Nanobody candidates against a Gammaproteobacterial sugar-binding protein

The surface of the target that this nanobody covers is a patch of neighbouring strands edged by loops. The strands offer histidines, other polar and charged side chains, and a few hydrophobic ones, while the loops are mostly hydrophobic. The target is a sugar-binding protein from Gammaproteobacteria, and the sequence used may be one domain of it. All structures and binding effects described here are computed estimates, not measurements, and would need experiments to confirm them.

Target sequence: MTNPPTATRPITPENCRYYMTYTGIQLPLKLVNELEPGAISNRNTYFLAEYDDAGRVTLCQKVVYGEIELEHRYHYHDNGNLKRAEILNAENETHVMQYTEQGRMIAI

Starting nanobody, the first baseline: QVQLQESGGGLVQAGGSLRLSCAVSGITSDFLAMYWYRQAPGKQRELVAIIYGDGSTNYADSAKGRFTISRDNTKNTVYLQMDNLKPEDTAVYYCNALLPAGSYWGQGTQVTVSS

The two are predicted to dock like this:
Amino acid sequence: MTNPPTATRPITPENCRYYMTYTGIQLPLKLVNELEPGAISNRNTYFLAEYDDAGRVTLCQKVVYGEIELEHRYHYHDNGNLKRAEILNAENETHVMQYTEQGRMIAI
Amino acid sequence: QVQLQESGGGLVQAGGSLRLSCAVSGITSDFLAMYWYRQAPGKQRELVAIIYGDGSTNYADSAKGRFTISRDNTKNTVYLQMDNLKPEDTAVYYCNALLPAGSYWGQGTQVTVSS
């Protein structure tokens, strides 16, 4: 990188989208009611999601009053099925869900 | 707010059976998973059984063949049926619910197995 960092500008990941909420209990979370990036500045609560090049969600955060209250990280099998979800709450408690290539939950 | 309440513990003679219940309130949807853990005096807490949202289950080696985790059709209560109990099963038993927003613990119920 040949220039000074641009950290003073608003930081929005290039594959980052914003949502009001989610629906259901399946993983990855189904995020709904997409928000324009400019609409989040006046909200107490929103969801942020990052995506890989295949369009699959890899990170989901619930942001409440500027703090991350919930974070999910998703990893996928080569066939595209969910392999692992890491769920981290505001208390730094981590829960891991794992899945076979066929989509069956694995105890861990 | 999500609350879990265990019940069904007590004193039982070796070889006997108990059924623990974990009633969940404050939610309107299913769980990702429900867990039973136990902690004996002076020991670390250990996993006993898991039931996932799809109904599949898994068990610690110490519980296989003797304990059965299940949920009723209303999906707000999870059970642990404990058969052929042994003195080493003596512990406080805790339920834990995993939801998309994180996990929640009950206060525990005492199980005491006399020899």

Numbering runs sequentially along each chain. In the starting model, the binder's CDR1 placed Asp30 against the target's Ile25 and Leu32 against its Leu27. In CDR2, Ile50 sat on the target's Ala107, and Tyr52 covered its Met97, Met105 and Ala107. In CDR3, Leu98 lay against the target's His95 and Met97, and Ser103 against His95. Pro100 touched the target's Tyr22 and Ile25, and its backbone hydrogen-bonded to His72.

The first candidate carried p.Tyr52Phe in CDR2. Edited this way, the binder was predicted to bind the target just as strongly, so the baseline stayed as it was. Tyr52 had rested on the target's Met97, Met105 and Ala107; Phe52 kept the two methionines and lost the alanine. The mutation removes only a hydroxyl, which suggests that this polar group added little among such hydrophobic neighbours.

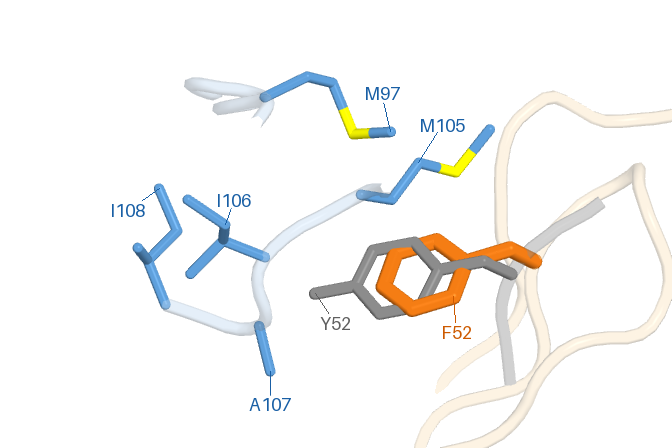
Close-up of p.Tyr52Phe near the target's Met97, Met105 and Ala107, with the old side chain in gray, the new one in orange and the target's residues in blue. Dashes in these pictures mark polar contacts in a single prediction; some don't hold up in repeat predictions, and the text doesn't count them.

The next candidate carried p.Tyr52Leu at the same position. With this mutation, the binder's affinity for the target was predicted to rise, and Leu52 entered the baseline. The new side chain touched only the target's Met105, fewer residues than the tyrosine had reached. Around it, however, the binder's Leu47 gained packing on the target's Ile108, and Ile50 gained packing on Met105. A likely reason is that the smaller aliphatic side chain let its neighbours settle closer to this hydrophobic loop.

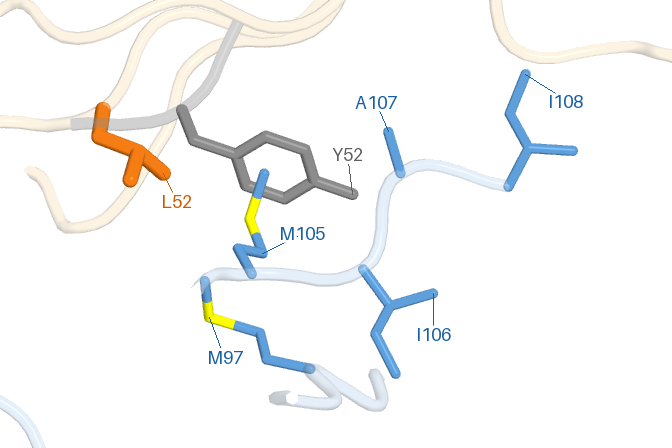
Close-up of p.Tyr52Leu near the target's Met105, Ala107 and Ile108.

A candidate with p.Ala101Asp in CDR3 followed. Once it was adopted, the binder was predicted to bind the target more loosely, and Ala101 was kept. The alanine had lightly touched the target's Glu69, Leu70, Leu88 and Asn89, whereas Asp101 grazed only Leu70. Pro100 did gain contact with the target's Leu29, evidently without making up the difference. The probable cost was a negative charge that had no positively charged partner in this pose.

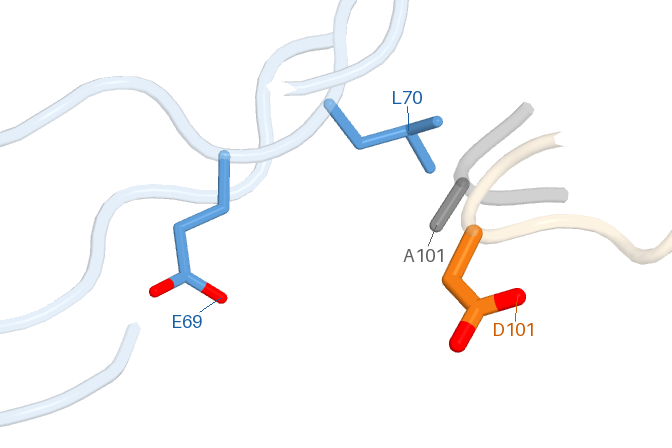
Close-up of p.Ala101Asp near the target's Glu69 and Leu70.

In CDR1, p.Asp30Gly was tried. The binder edited this way was predicted to bind the target about as strongly as before, and the baseline did not change. Asp30 had made only slight contact with the target's Ile25, and so did Gly30, while Pro100 again picked up the target's Leu29. Since glycine has no side chain, the aspartate's carboxylate was probably doing little here.

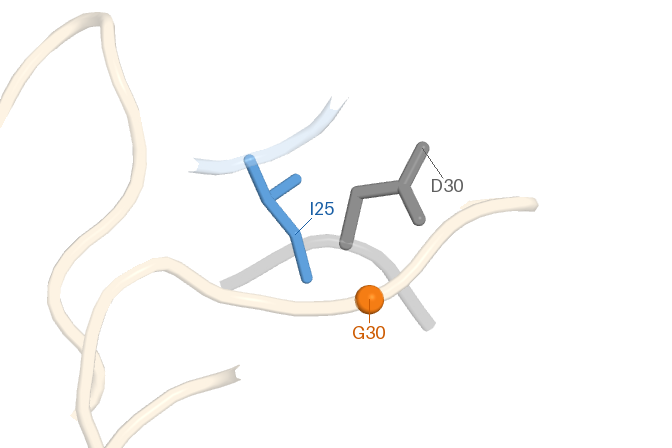
Close-up of p.Asp30Gly near the target's Ile25.

Another candidate carried p.Asn96Ser at the start of CDR3. Its affinity for the target was predicted to hold steady, so Asn96 remained. The asparagine had just reached the target's His95, and the shorter serine made no lasting contact with the target. Pro100 gained contact with the target's Leu29. Losing so light a touch would be expected to cost little.

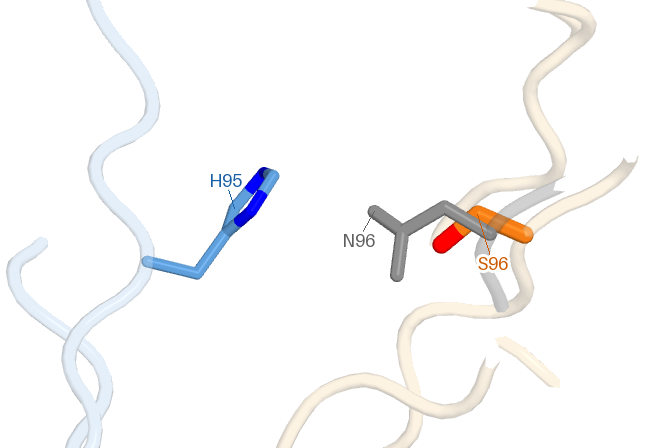
Close-up of p.Asn96Ser near the target's His95.

Back in CDR2, a candidate carried p.Asn58Met. With this variant adopted, the binder was predicted to hold the target more tightly, and Met58 joined Leu52 in the baseline. Asn58 and Met58 both lay against the target's Met105 and Ala107, so the partners were unchanged, and Leu47 even lost its contact with Ile108. The gain probably came from the kind of contact: a long hydrophobic side chain suits a methionine and an alanine better than a polar amide does.

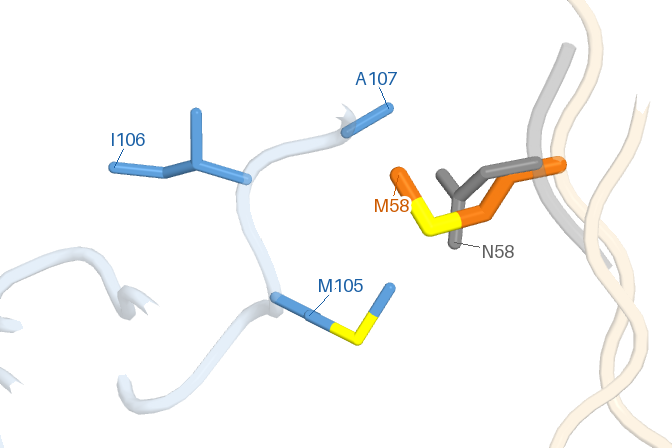
Close-up of p.Asn58Met near the target's Met105, Ile106 and Ala107.

One candidate combined p.Leu98Glu and p.Leu99Met in CDR3. Edited by this pair, the binder was predicted to bind the target far less strongly, and both leucines stayed. Leu98 had been packed against the target's Ile87, His95 and Met97, with Leu99 lightly touching Ile87. Neither new side chain could be placed reliably in the model. A negative charge beside Ile87 and Met97 is a plausible cause, but the pair does not show how much each mutation contributed.

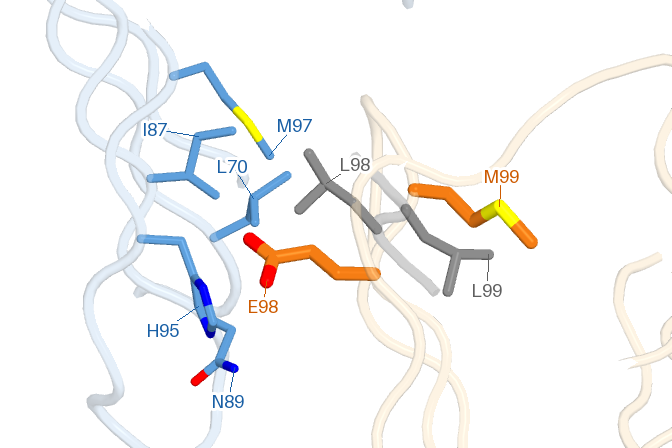
Close-up of p.Leu98Glu and p.Leu99Met near the target's Ile87, His95 and Met97.

The candidate p.Gly102Ser changed the tip of CDR3. With it, the binder's affinity for the target was predicted to fall sharply, and Gly102 was retained. The glycine had skimmed the target's Ile87 and Asn89; Ser102 skimmed Leu70 instead, and the whole pose shifted. The binder's Trp105 gained packing and a hydrogen bond on the target's Glu93, but Ile50 lost Ala107 and Leu98 lost Met97. Those lost hydrophobic contacts may have outweighed the gains.

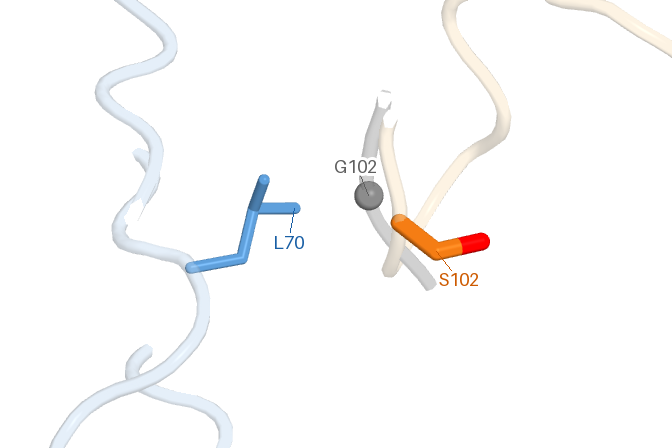
Close-up of p.Gly102Ser near the target's Leu70, with the old binder laid onto the new pose.

The same glycine was then replaced in p.Gly102Gln. Once this was adopted, the binder was predicted to bind the target much more loosely, and the baseline stood. Gln102 found no steady partner on the target. Elsewhere Met58 reached the target's Ile106, Ser103 hydrogen-bonded to Asn89 and Trp105 to Glu93, while Ile50 lost Ala107. These contacts alone do not explain so large a drop; the glycine's site may simply have had little room for a long side chain.

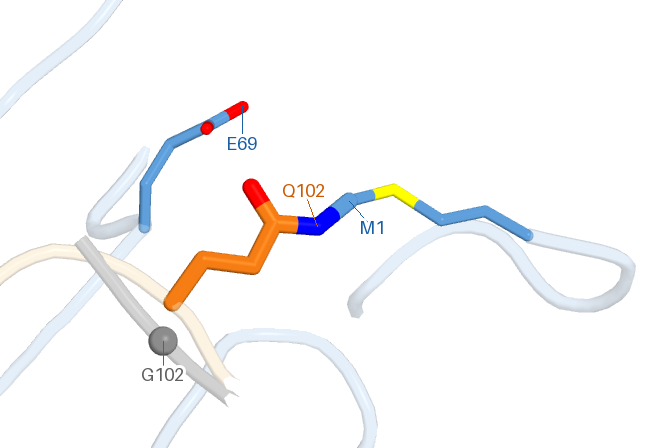
Close-up of p.Gly102Gln near the target's Met1 and Glu69, with the old binder laid onto the new pose.

In CDR2, p.Leu52Trp put a large aromatic ring where the leucine had been. Edited this way, the binder was predicted to bind the target far less strongly, and Leu52 was kept. Trp52 still packed against the target's Met105, but Ile50 and Met58 both lost their contacts with that methionine. The bulky ring probably crowded out its neighbours, so that one large contact replaced a shared one.

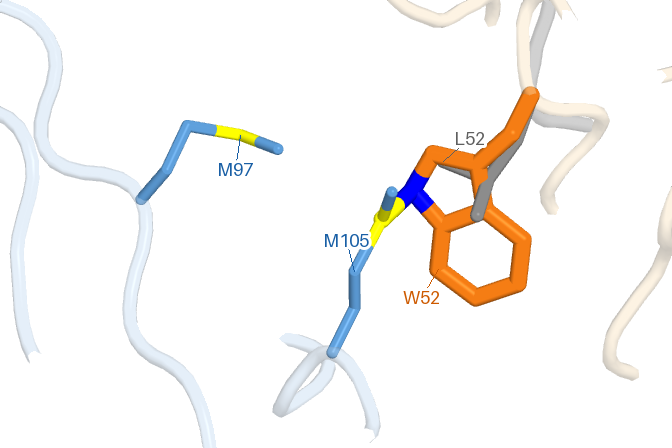
Close-up of p.Leu52Trp near the target's Met97 and Met105.

The next candidate joined p.Phe31Tyr in CDR1 with p.Ile50Leu in CDR2. Its affinity for the target was predicted to fall steeply, and neither mutation was carried forward. Phe31 had only grazed the target's Ile25, while Ile50 had packed against Met105 and Ala107. The model gave no dependable position for either replacement. Both changes are chemically mild, so the contacts offer no clear reason for the size of the loss, and it cannot be assigned to one of them.

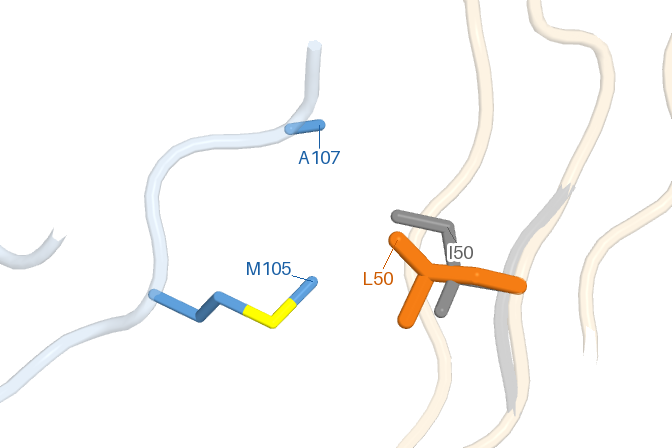
Close-up of p.Ile50Leu near the target's Met105 and Ala107, with the variant laid onto the earlier design's pose.

Another pair was p.Leu98Ser with p.Leu99Met. With both adopted, the binder was predicted to bind the target much more loosely, and the baseline was unchanged. Ser98 formed a hydrogen bond to the target's His95 and kept Met97, but lost Ile87; Met99 still lightly touched Ile87. The binder's Leu32 gained Met97, while Tyr35 lost both its packing and its hydrogen bond to His95. The small polar serine probably filled the hydrophobic site poorly, although the part played by Met99 remains open.

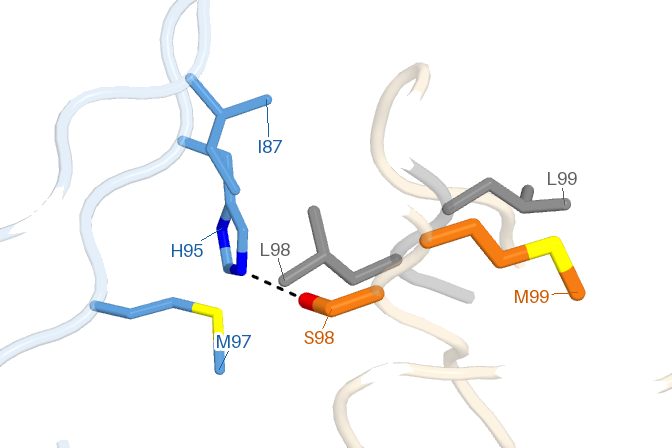
Close-up of p.Leu98Ser and p.Leu99Met near the target's Ile87, His95 and Met97.

A second replacement at Asn96 was p.Asn96Thr. The binder carrying it was predicted to bind the target about as strongly as the baseline, which therefore kept its asparagine. As with serine, the light touch on the target's His95 disappeared and nothing steady took its place. In this pose, the position seemed to contribute little.

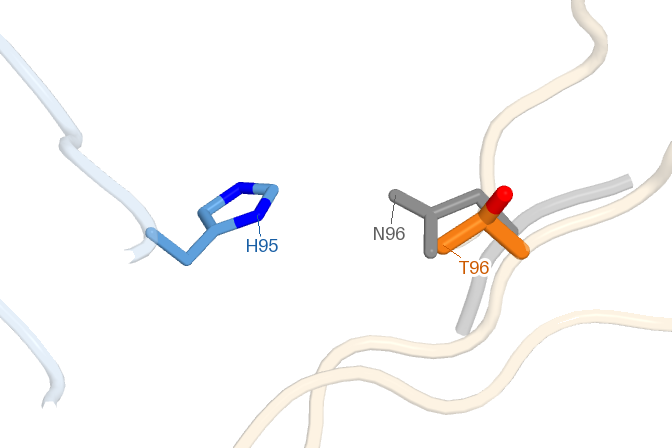
Close-up of p.Asn96Thr near the target's His95.

The candidate p.Gly102Pro returned to the tip of CDR3. Its affinity for the target was predicted to fall by a wide margin, and the glycine stayed. Gly102 had lightly touched the target's Ile87 and Asn89, whereas Pro102 could not be positioned with confidence. Serine, glutamine and proline are all larger than glycine, so a lack of space at this point is a reasonable inference.

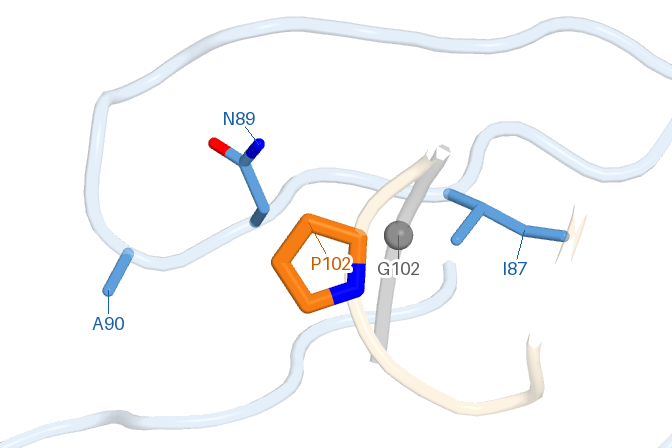
Close-up of p.Gly102Pro near the target's Ile87, Asn89 and Ala90, with the variant laid onto the earlier design's pose.

One candidate brought together p.Ala101Asp and p.Gly102Ser. With the pair in place, the binder was predicted to bind the target more tightly, and both mutations joined Leu52 and Met58 in the baseline. The pose shifted, and Asp101 now packed against the target's Tyr22, Phe47 and Lys62 and formed a salt bridge with Lys62. Ser102 only brushed Leu70. Asn96 gained a hydrogen bond to His95, and Leu47 and Ile50 packed on Ile108, while Tyr35 lost its hydrogen bond to His95 and Ile50 left Met105 and Ala107. The new charge pairing probably helped. Gly102Ser had failed alone on this same baseline, and Ala101Asp had failed alone before Met58 was present, so the gain belongs to the combination.

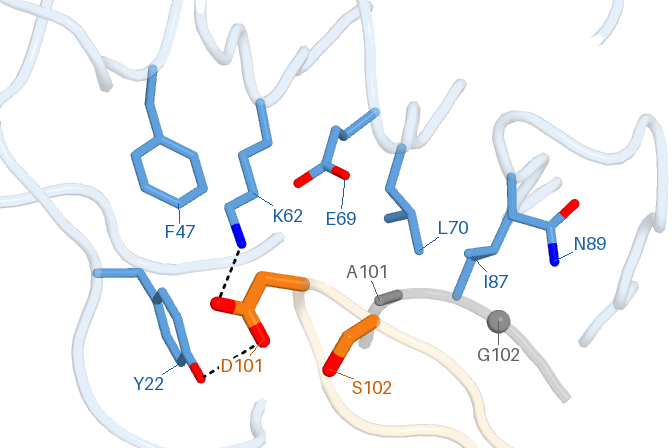
Close-up of p.Ala101Asp and p.Gly102Ser near the target's Tyr22, Phe47, Lys62 and Leu70.

Against this new baseline, p.Leu52Val was tried. Edited this way, the binder was predicted to bind the target just as strongly, and Leu52 was kept. Both side chains packed against the target's Met105. Valine is slightly smaller but equally hydrophobic, which fits the small effect.

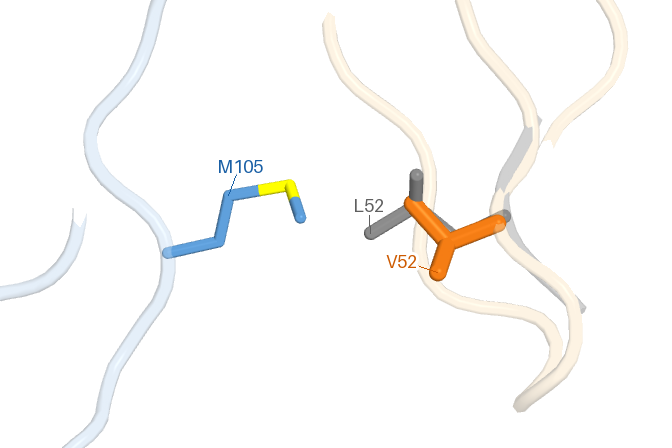
Close-up of p.Leu52Val near the target's Met105.

A CDR1 candidate carried p.Phe31Arg and p.Leu32His. Its affinity for the target was predicted to drop greatly, and the baseline was retained. Phe31 had lightly touched the target's Ile25, and Leu32 had packed against Ile25 and Leu27; neither replacement settled into a reliable position. Exchanging two hydrophobic side chains for polar ones, one of them charged, suits this hydrophobic loop poorly, though the two effects were not separated.

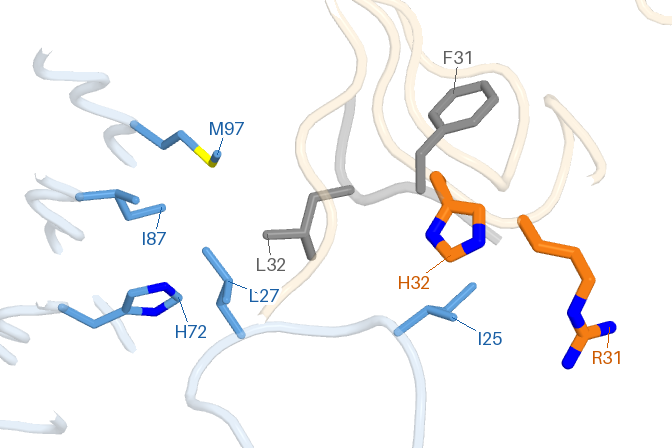
Close-up of p.Phe31Arg and p.Leu32His near the target's Ile25 and Leu27.

At Leu98, the single mutation p.Leu98Phe was tried. Once adopted, it was predicted to leave the binder holding the target far more loosely, so the leucine stayed. Leu98 had packed against the target's Ile87 and His95, while Phe98 had no trustworthy placement. Phenylalanine is also hydrophobic, so greasiness alone was not enough; its larger ring probably did not fit.

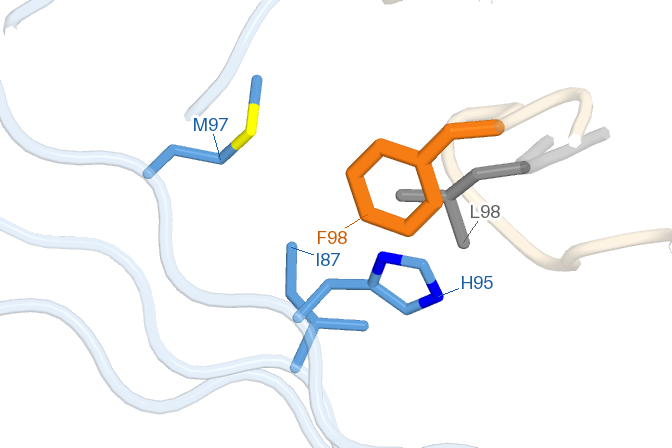
Close-up of p.Leu98Phe near the target's Ile87, His95 and Met97.

A further candidate paired p.Asp30Asn with p.Ser102Lys. The binder edited by both was predicted to bind the target far less strongly, and neither was adopted. Asn30 kept the contact with the target's Ile25, and Lys102 lightly touched Asn89 and Glu91 instead of Leu70. Asn96 lost its hydrogen bond to His95, and Asp101 lost its packing on Tyr22 and Phe47. A long, positively charged lysine next to Asp101 may have disturbed that aspartate's placement, but the pair leaves the cause unresolved.

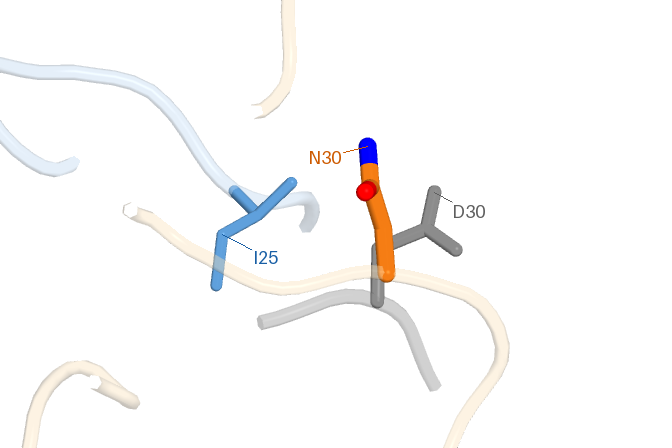
Close-up of p.Asp30Asn near the target's Ile25.

The best design overall was therefore the candidate that brought in Asp101 and Ser102 on top of Leu52 and Met58. It was predicted to bind far more strongly than the starting nanobody, with moderate confidence in its modelled interface.

Final nanobody: QVQLQESGGGLVQAGGSLRLSCAVSGITSDFLAMYWYRQAPGKQRELVAIILGDGSTMYADSAKGRFTISRDNTKNTVYLQMDNLKPEDTAVYYCNALLPDSSYWGQGTQVTVSS

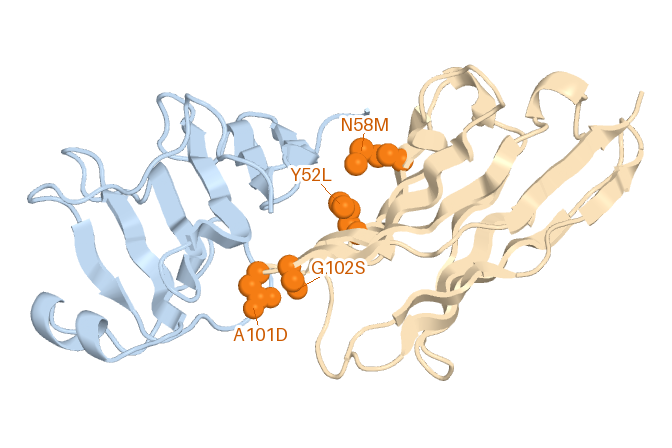
The whole final complex, with the target in pale blue, the binder in pale orange and the side chains that differ from the start shown as orange spheres.

Taken together, the predictions favored a binder that meets the target's hydrophobic loops with compact hydrophobic side chains and saves its charge for Lys62. Against the target's Met105, position 52 favored leucine or valine over tyrosine or phenylalanine, and tryptophan was to be avoided. Position 58 favored methionine over asparagine, near Met105, Ala107 and Ile108. Position 98 favored leucine against Ile87 and His95: phenylalanine failed alone, and glutamate and serine failed in pairs with Met99. Leu32 and Ile50 also looked worth keeping, although they were changed only alongside Phe31.

At the tip of CDR3, an aspartate at 101 was favored only together with Ser102, in the pose where it reached Lys62. With Ala101 in place, position 102 favored glycine over every replacement tried; beside Asp101, serine was accepted, and lysine is best treated with caution because it was tested only with Asp30Asn. Asn96 tolerated serine and threonine in the earlier pose, but it was not retested alone after gaining its hydrogen bond to His95. Position 30 tolerated glycine in that earlier pose too, so it appeared to matter less. Pro100, which was never changed, kept its contacts with Tyr22 and Ile25 and its backbone hydrogen bond to His72, and the models give no reason to disturb it.